# Substitutions in a nanobody against a helix-turn-helix protein

The target was a helix-turn-helix domain-containing protein from *Ligilactobacillus ruminis*.

Target sequence: MLNLNELKAERIRRGYSVEGLAQKMGHRKDWIYRRESGQATLGAYEFIEICQAMGCTEEETFSLFARLSHNWDKKGEDNLIHQ

Starting nanobody (VHH), numbered sequentially: QVQLQESGGGLVMTGGSLRLSCAVSGRFSSFFTVAWFRQAPGKEREFVSGMQVVGGRTYSADSVKDRFTISRDKTKNTVYLQMNSLKPEDTAVYYCAAELLGPGYEIPRPSDLEYWGQGTQVTVSS

This is the structural model for those sequences.
């Protein structure tokens, strides 16, 4: 399961609000919030779209995905909480 | 979200060549890793060759790296496996497989790949 906190952290580090990033992508204001909170499923295609909107290079996109997929298991508890 | 279709298999004599095609339909992305696997009767599925599409990085199993080349047609959603100097031990069902955001620099295990084709039979006769 993906560690969505890594996505949230990267968005914040790059200076985007949830509403601002959603609007930049042409989505409704809550689109990012719902995917960061787990209220909507974040698929691989949506992840790539978010990274492109944040100006990530291809290398940065793969690196961020690795942190989402690897860091979710870091304490074992993420395995039980994240889907 | 994607479907994979292999083609190009068949019967060929030892020393011959075949080119397999993997046509990808649906939501193709340059962030896919595409790989070929093969399975001989009574054996486990084994990695043959793979490509990270966006970087064009490829690798092949040691047993085939001097004879098989993976490539893609950038104008089509198609990945190829050129197989030269074929041997009877290359006889197998060949599968095309893919994973979005898959690692392009590790040999993937079959469990690492989400999408699979139906396979195409390659038979190399003596």
């Amino acid at each position: 399961m993906l560690n969505l906190n890594e996505l949230k952290a990267e968005r914040i580090r790059r200076g985007y609000s949830v509403e601002g990033l959603a609007q930049k992508m042409g989505h409704r204001k809550d689109w990012i919030y719902r995917r960061e909170s787990g209220q909507a499923t974040l698929g691989a295609y949506e992840f790539i779209e978010i990274c492109q909107a944040m100006g990530c290079t291809e290398e940065e996109t793969f690196s961020l995905f690795a942190r989402l997929s690897h860091n979710w298991d870091k304490k074992g508890e993420d395995n039980l909480i994240h889907q | 979200q994607v479907q994979l279709q292999e083609s190009g298999g068949g019967l060929v004599m030892t020393g011959g060549s075949l080119r397999l095609s993997c046509a990808v339909s649906g939501r193709f992305s340059s962030f896919f890793t595409v790989a070929w696997f093969r399975q001989a009767p009574g054996k486990e599925r084994e990695f043959v060759s793979g490509m990270q599409v966006v970087g064009g990085r490829t690798y092949s199993a040691d047993s085939v790296k001097d004879r098989f080349t993976i490539s893609r047609d950038k104008t089509k959603n198609t990945v190829y496996l050129q197989m030269n100097s074929l041997k009877p031990e290359d006889t197998a069902v060949y599968y095309c497989a893919a994973e979005l955001l898959g690692p392009g620099y590790e040999i993937p295990r079959p469990s690492d790949l989400e999408y699979w084709g139906q396979g195409t039979q390659v038979t190399v006769s003596s």

All structures and binding outcomes described here were computed, and none was measured in an assay.

## CDR1 and CDR3 against the target helices

The first candidate carried S30D in CDR1 and scored below the starting design. Binder Ser30 had only grazed target Glu58, and the variant could not be placed reliably on the target. Aspartate would bring a negative charge close to that glutamate, so repulsion was a plausible cause.

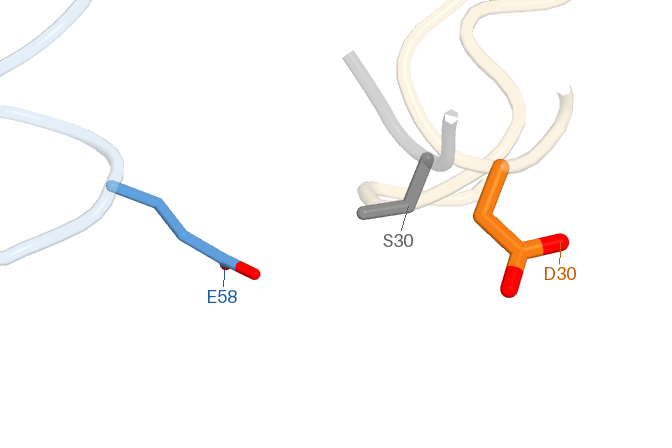
S30D is overlaid on the earlier pose, with the old side chain in gray, the new one in orange and target Glu58 in blue. These views use one predicted model apiece and draw its polar contacts as dashes; some don't hold up in repeat predictions, and the text doesn't count them.

Pairing R27Y in CDR1 with L101P in CDR3 gave a predicted loss. Binder Arg27 had rested against target Tyr45 and hydrogen-bonded to it through the backbone, while Leu101 had sat among target Ala44, Phe47, Ile48, Phe62 and Phe65. No dependable pose emerged. Proline may have covered this hydrophobic patch poorly or distorted the loop, but the two substitutions were not separated.

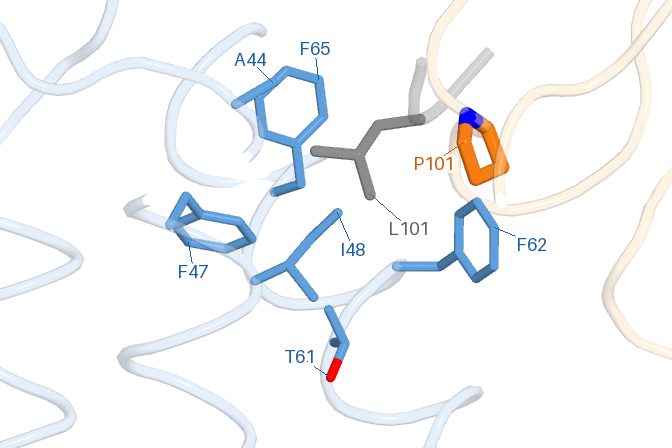
L101P is overlaid on the earlier pose near target Phe47, Ile48, Phe62 and Phe65.

F31N in CDR1 scored below the starting design. Binder Phe31 had lain against target Ile48, Glu58, Thr61 and Phe62, whereas the variant's position was uncertain. A small polar amide probably could not replace the ring's broad nonpolar surface.

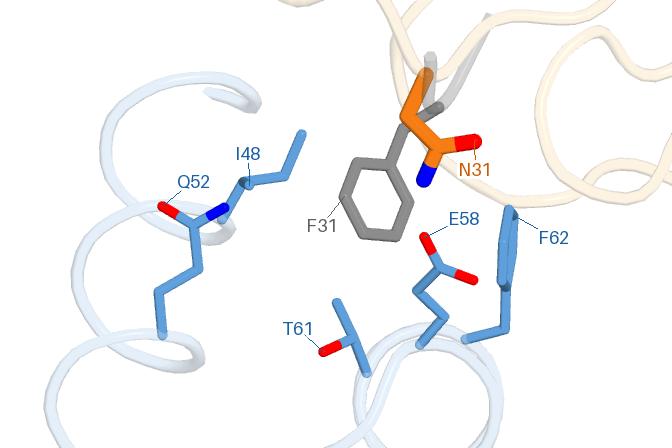
F31N is overlaid on the earlier pose beside target Ile48, Glu58, Thr61 and Phe62.

L100Y in CDR3 produced a predicted gain and became the running best. Binder Leu100 had touched target Ala44, Tyr45 and Ile48, and the tyrosine kept Tyr45 and Ile48 in a shifted pose. Binder Phe28 now reached those same residues, and Arg27 exchanged its backbone hydrogen bond to target Tyr45 for one from the side chain. The benefit may have come from aromatic packing at position 100, the reseating of CDR1, or both.

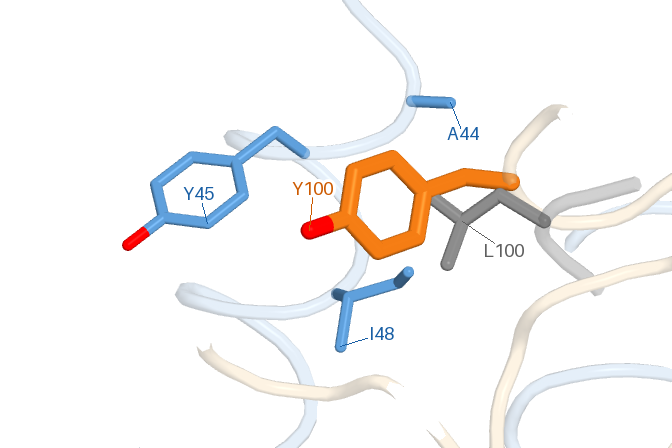
L100Y is shown with target Ala44, Tyr45 and Ile48.

Adding L101F brought a predicted loss against the new running best. Leucine had fitted among target Ala44, Phe47, Ile48, Phe62 and Phe65, but phenylalanine left no trustworthy pose. Since both are hydrophobic, this patch appeared to select for size and shape as well.

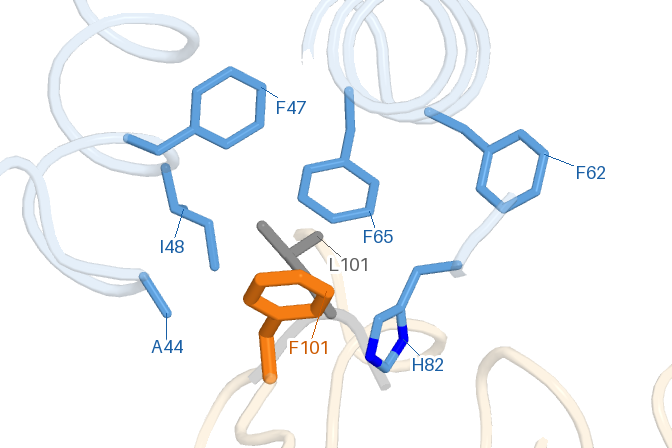
L101F is shown among target Ala44, Phe47, Ile48, Phe62 and Phe65.

## CDR1 positions 28 and 31

F28H scored about level with the running best and was not retained. Binder Phe28 had contacted target Tyr45, Ile48, Glu49 and Gln52. In a shifted pose, histidine lost the contact with target Gln52, kept the others and added a hydrogen bond to Glu49. The polar interaction may have offset the reduced packing.

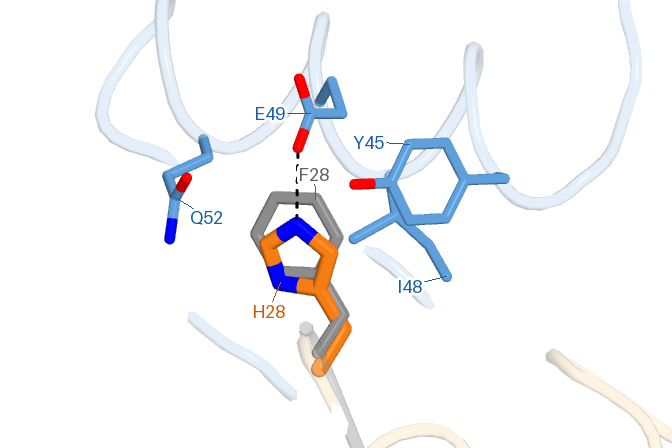
F28H is shown with target Tyr45, Ile48, Glu49 and Gln52.

F31N, now made alongside Tyr100, caused a large predicted loss. It again removed the ring that met target Ile48, Glu58, Thr61 and Phe62, and the complex could not be modelled with confidence. The altered CDR3 apparently did not make that packing dispensable.

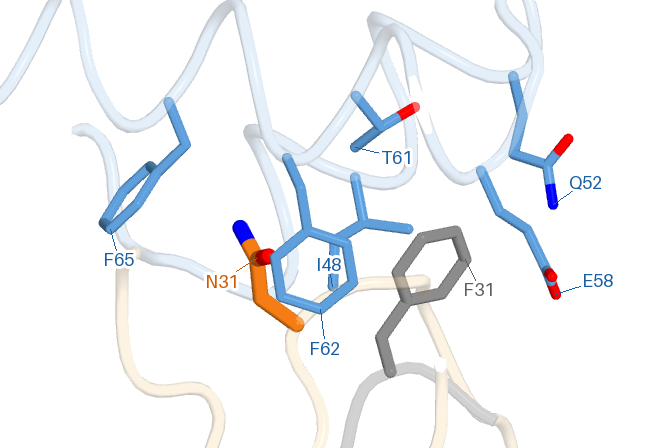
F31N is overlaid on the earlier pose with target Ile48, Thr61, Phe62 and Phe65.

With F31Y, the prediction was essentially unchanged, and the running best kept Phe31. Although the pose moved, tyrosine still lay against target Ile48, Glu58, Thr61 and Phe62. This suggested that the six-membered ring did the useful work and that the hydroxyl was merely tolerated.

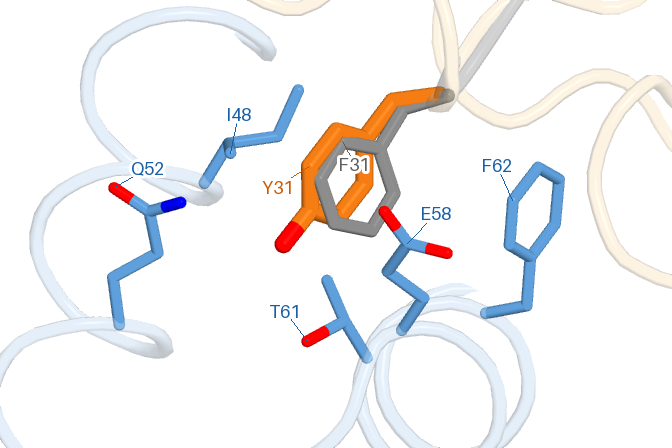
F31Y is shown near target Ile48, Glu58, Thr61 and Phe62, with the old binder overlaid on the new pose.

A candidate combining F31H and Y100W scored far below the running best. Binder Phe31 and Tyr100 had both touched target Ile48, with Tyr100 also meeting Tyr45, and no reliable arrangement was found for their replacements. Histidine's polarity or tryptophan's bulk could have been responsible.

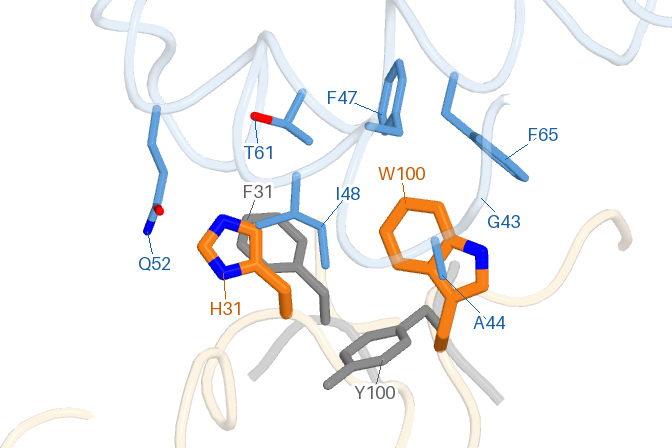
Y100W and F31H are shown with target Ala44, Phe47, Ile48, Thr61 and Phe65.

F31H alone gave a large predicted loss, so it could have accounted for the preceding result without Y100W. The packing around target Ile48 and Phe62 gave way to an uncertain pose. Taken with the asparagine and tyrosine variants, this implied that position 31 needed a larger, more hydrophobic ring than histidine offered.

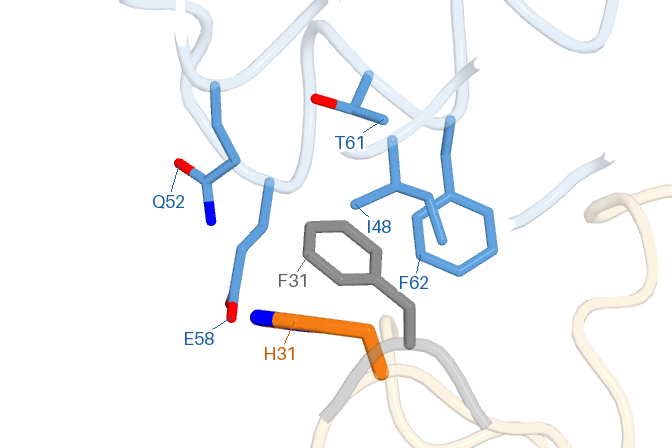
F31H is overlaid on the earlier pose beside target Ile48, Glu58, Thr61 and Phe62.

## The loops around target Tyr45, Glu49 and Phe62

R27N together with L101I scored far below the running best. Binder Arg27 had formed a salt bridge with target Glu49, besides packing against and hydrogen-bonding to Tyr45, and Leu101 had occupied the hydrophobic patch. The variant had no well-defined pose. Short, neutral asparagine could not preserve a salt bridge, and isoleucine branches closer to the backbone than leucine, so either substitution may have contributed.

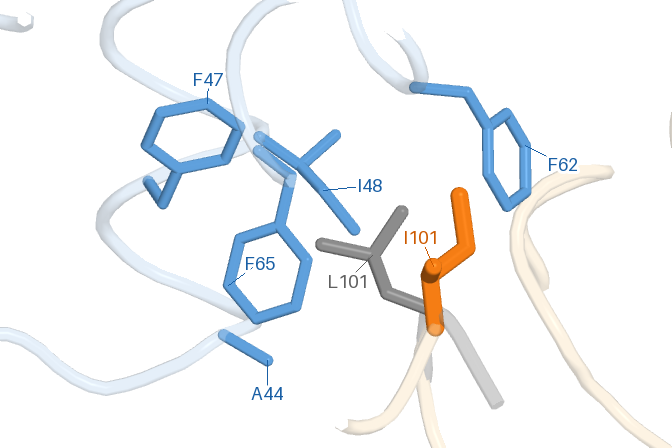
L101I is overlaid on the earlier pose among target Ala44, Phe47, Ile48, Phe62 and Phe65.

Combining R27N with L101G led to a large predicted loss. This candidate lacked both the positive charge facing target Glu49 and the side chain that had reached target Phe47, Phe62 and Phe65, and its placement was unresolved. Glycine may also have loosened CDR3, although its share of the loss was unknown.

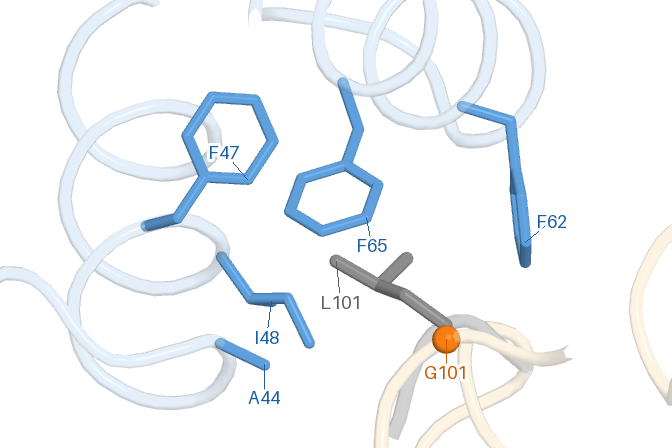
L101G is overlaid on the earlier pose near target Phe47, Ile48, Phe62 and Phe65.

F28Y in CDR1 scored far above the running best and was carried forward with L100Y. Tyrosine touched target Tyr45, Ile48, Glu49 and Gln52, just as phenylalanine had. As the pose shifted, binder Val53 in CDR2 met target Phe62, binder Val54 left target Glu58, and binder Arg27 lost its hydrogen bond to target Tyr45. A hydroxyl might suit the polar surroundings of target Glu49 and Gln52, but the contacts did not explain the size of the gain.

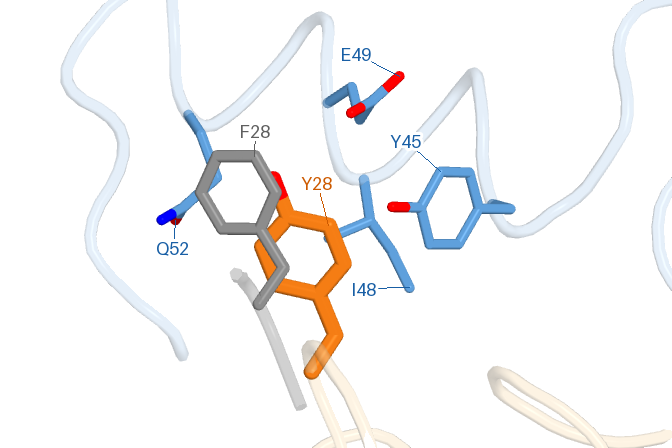
F28Y is shown with target Tyr45, Ile48, Glu49 and Gln52.

Y28D with V54M in CDR2 produced a large predicted loss. Binder Tyr28 had covered the target helix from Tyr45 to Gln52, and Val54 had touched target Phe62 and Phe65. Neither replacement could be located reliably. Aspartate removed the ring and may have repelled target Glu49, while the longer methionine may have crowded the phenylalanines.

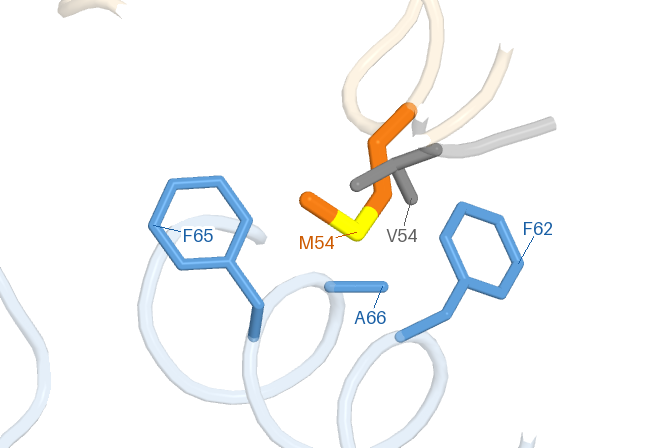
V54M is shown beside target Phe62, Phe65 and Ala66.

The CDR3 pair Y100L and L101I scored far below the running best. In a shifted pose, Leu100 kept the tyrosine's contacts with target Ala44, Tyr45 and Ile48. Ile101 retained target Phe47, Ile48 and Phe65 but lost Ala44 and Phe62. New hydrogen bonds, from binder Tyr28 to target Gln52 and from binder Tyr115 to target Tyr45, did not compensate. Close packing seemed to matter more, though neither substitution could be singled out.

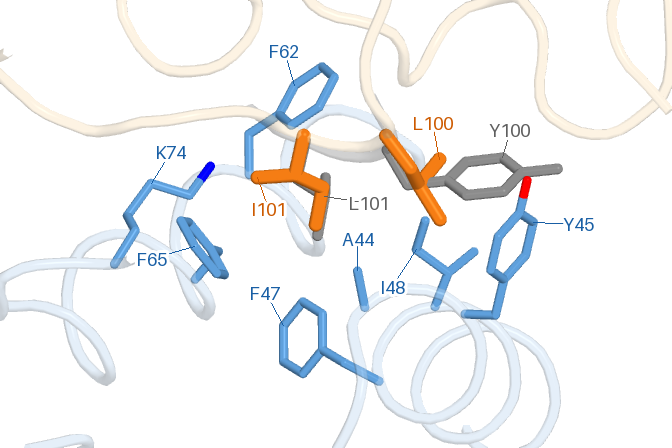
L101I and Y100L are shown with target Ala44, Tyr45, Phe47, Ile48, Phe62 and Phe65.

R27F in CDR1 resulted in a large predicted loss. In the running best, binder Arg27 engaged the target through its salt bridge with Glu49, and the phenylalanine variant yielded no credible pose. The charge pair was probably important, and a ring near target Tyr45 did not appear to replace it.

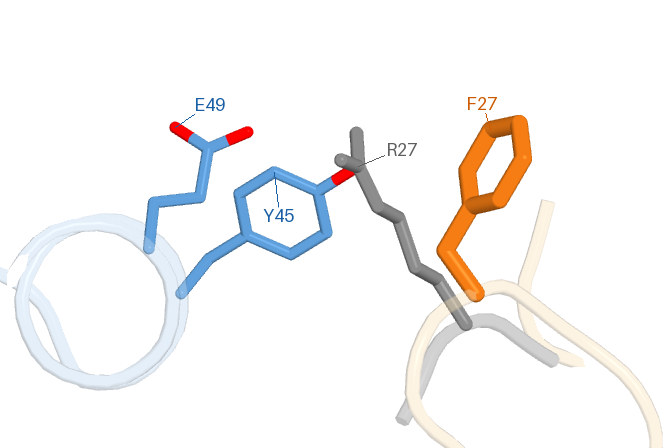
R27F is shown with target Tyr45 and Glu49.

The Y100N candidate scored far below the running best. Binder Tyr100 had rested on target Ala44, Tyr45 and Ile48, whereas asparagine left the binding geometry in doubt. Together with the earlier comparison to leucine, this suggested that the site rewarded a broad packing surface, which a small polar group could not supply.

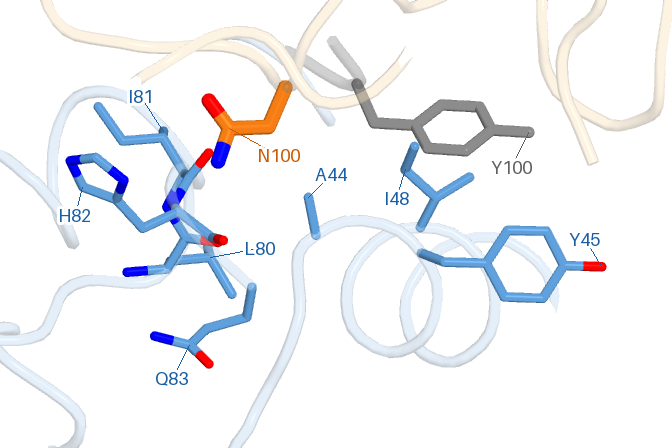
Y100N is overlaid on the earlier pose near target Ala44, Tyr45 and Ile48.

## CDR3 near target Lys74

P103G and Y105R together gave a predicted gain, and both entered the running best. Binder Pro103 had only brushed target Lys74, and Tyr105 had packed against it. Neither new residue made a persistent target contact, but the pose shifted and binder Arg27 regained its hydrogen bond to target Tyr45. The effect was probably indirect, perhaps through altered loop flexibility or charge, and could not be assigned to either substitution.

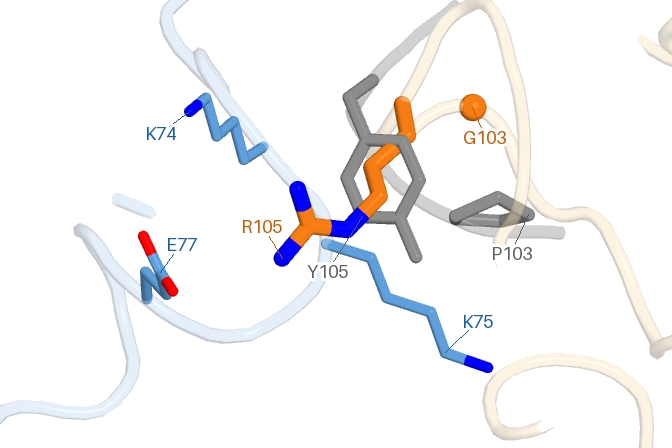
Y105R and P103G are shown near target Lys74, Lys75 and Glu77, with the old binder overlaid on the new pose.

## The interface as a whole

The best design overall carried F28Y, L100Y, P103G and Y105R. It scored far above the starting design, and its interface was predicted with moderate confidence.

Final sequence: QVQLQESGGGLVMTGGSLRLSCAVSGRYSSFFTVAWFRQAPGKEREFVSGMQVVGGRTYSADSVKDRFTISRDKTKNTVYLQMNSLKPEDTAVYYCAAEYLGGGREIPRPSDLEYWGQGTQVTVSS

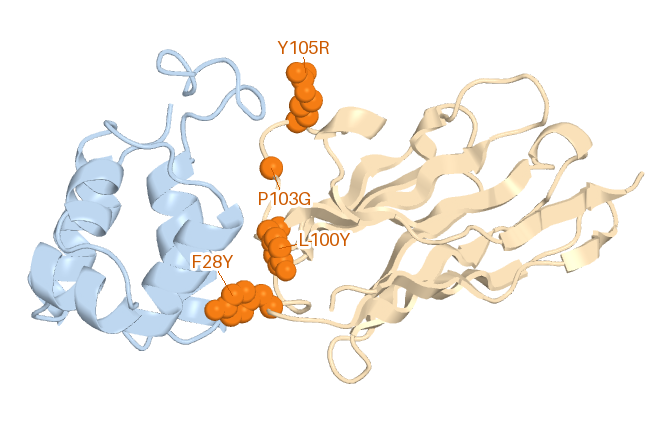
The whole final complex is shown with the target in pale blue, the binder in pale orange and the side chains that differ from the start as orange spheres.

The predictions favored a binder that covered the hydrophobic helical surface around target Ile48 and Phe62 with closely fitting side chains. In CDR3, that meant tyrosine at position 100 against target Tyr45 and Ile48, and leucine at 101 among the target's phenylalanines. In CDR1, it meant phenylalanine or tyrosine at 31, tyrosine at 28, and arginine at 27 to pair with target Glu49. In the final model, binder Ser30 also hydrogen-bonded to target Glu58, and binder Val53 and Val54 leaned on target Phe62. Glycine at 103 and arginine at 105 were favored as a pair, without steady contacts of their own.

The predictions disfavored asparagine or histidine at binder position 31, asparagine at 100, phenylalanine at 27 or 101, and aspartate at 30 beside target Glu58. Every candidate that replaced binder Arg27 or Leu101 scored lower, although most carried a second substitution. Overall, predicted binding was best served by keeping that salt bridge and leucine and surrounding target Ile48 with phenylalanine and tyrosine rings from binder positions 28, 31 and 100.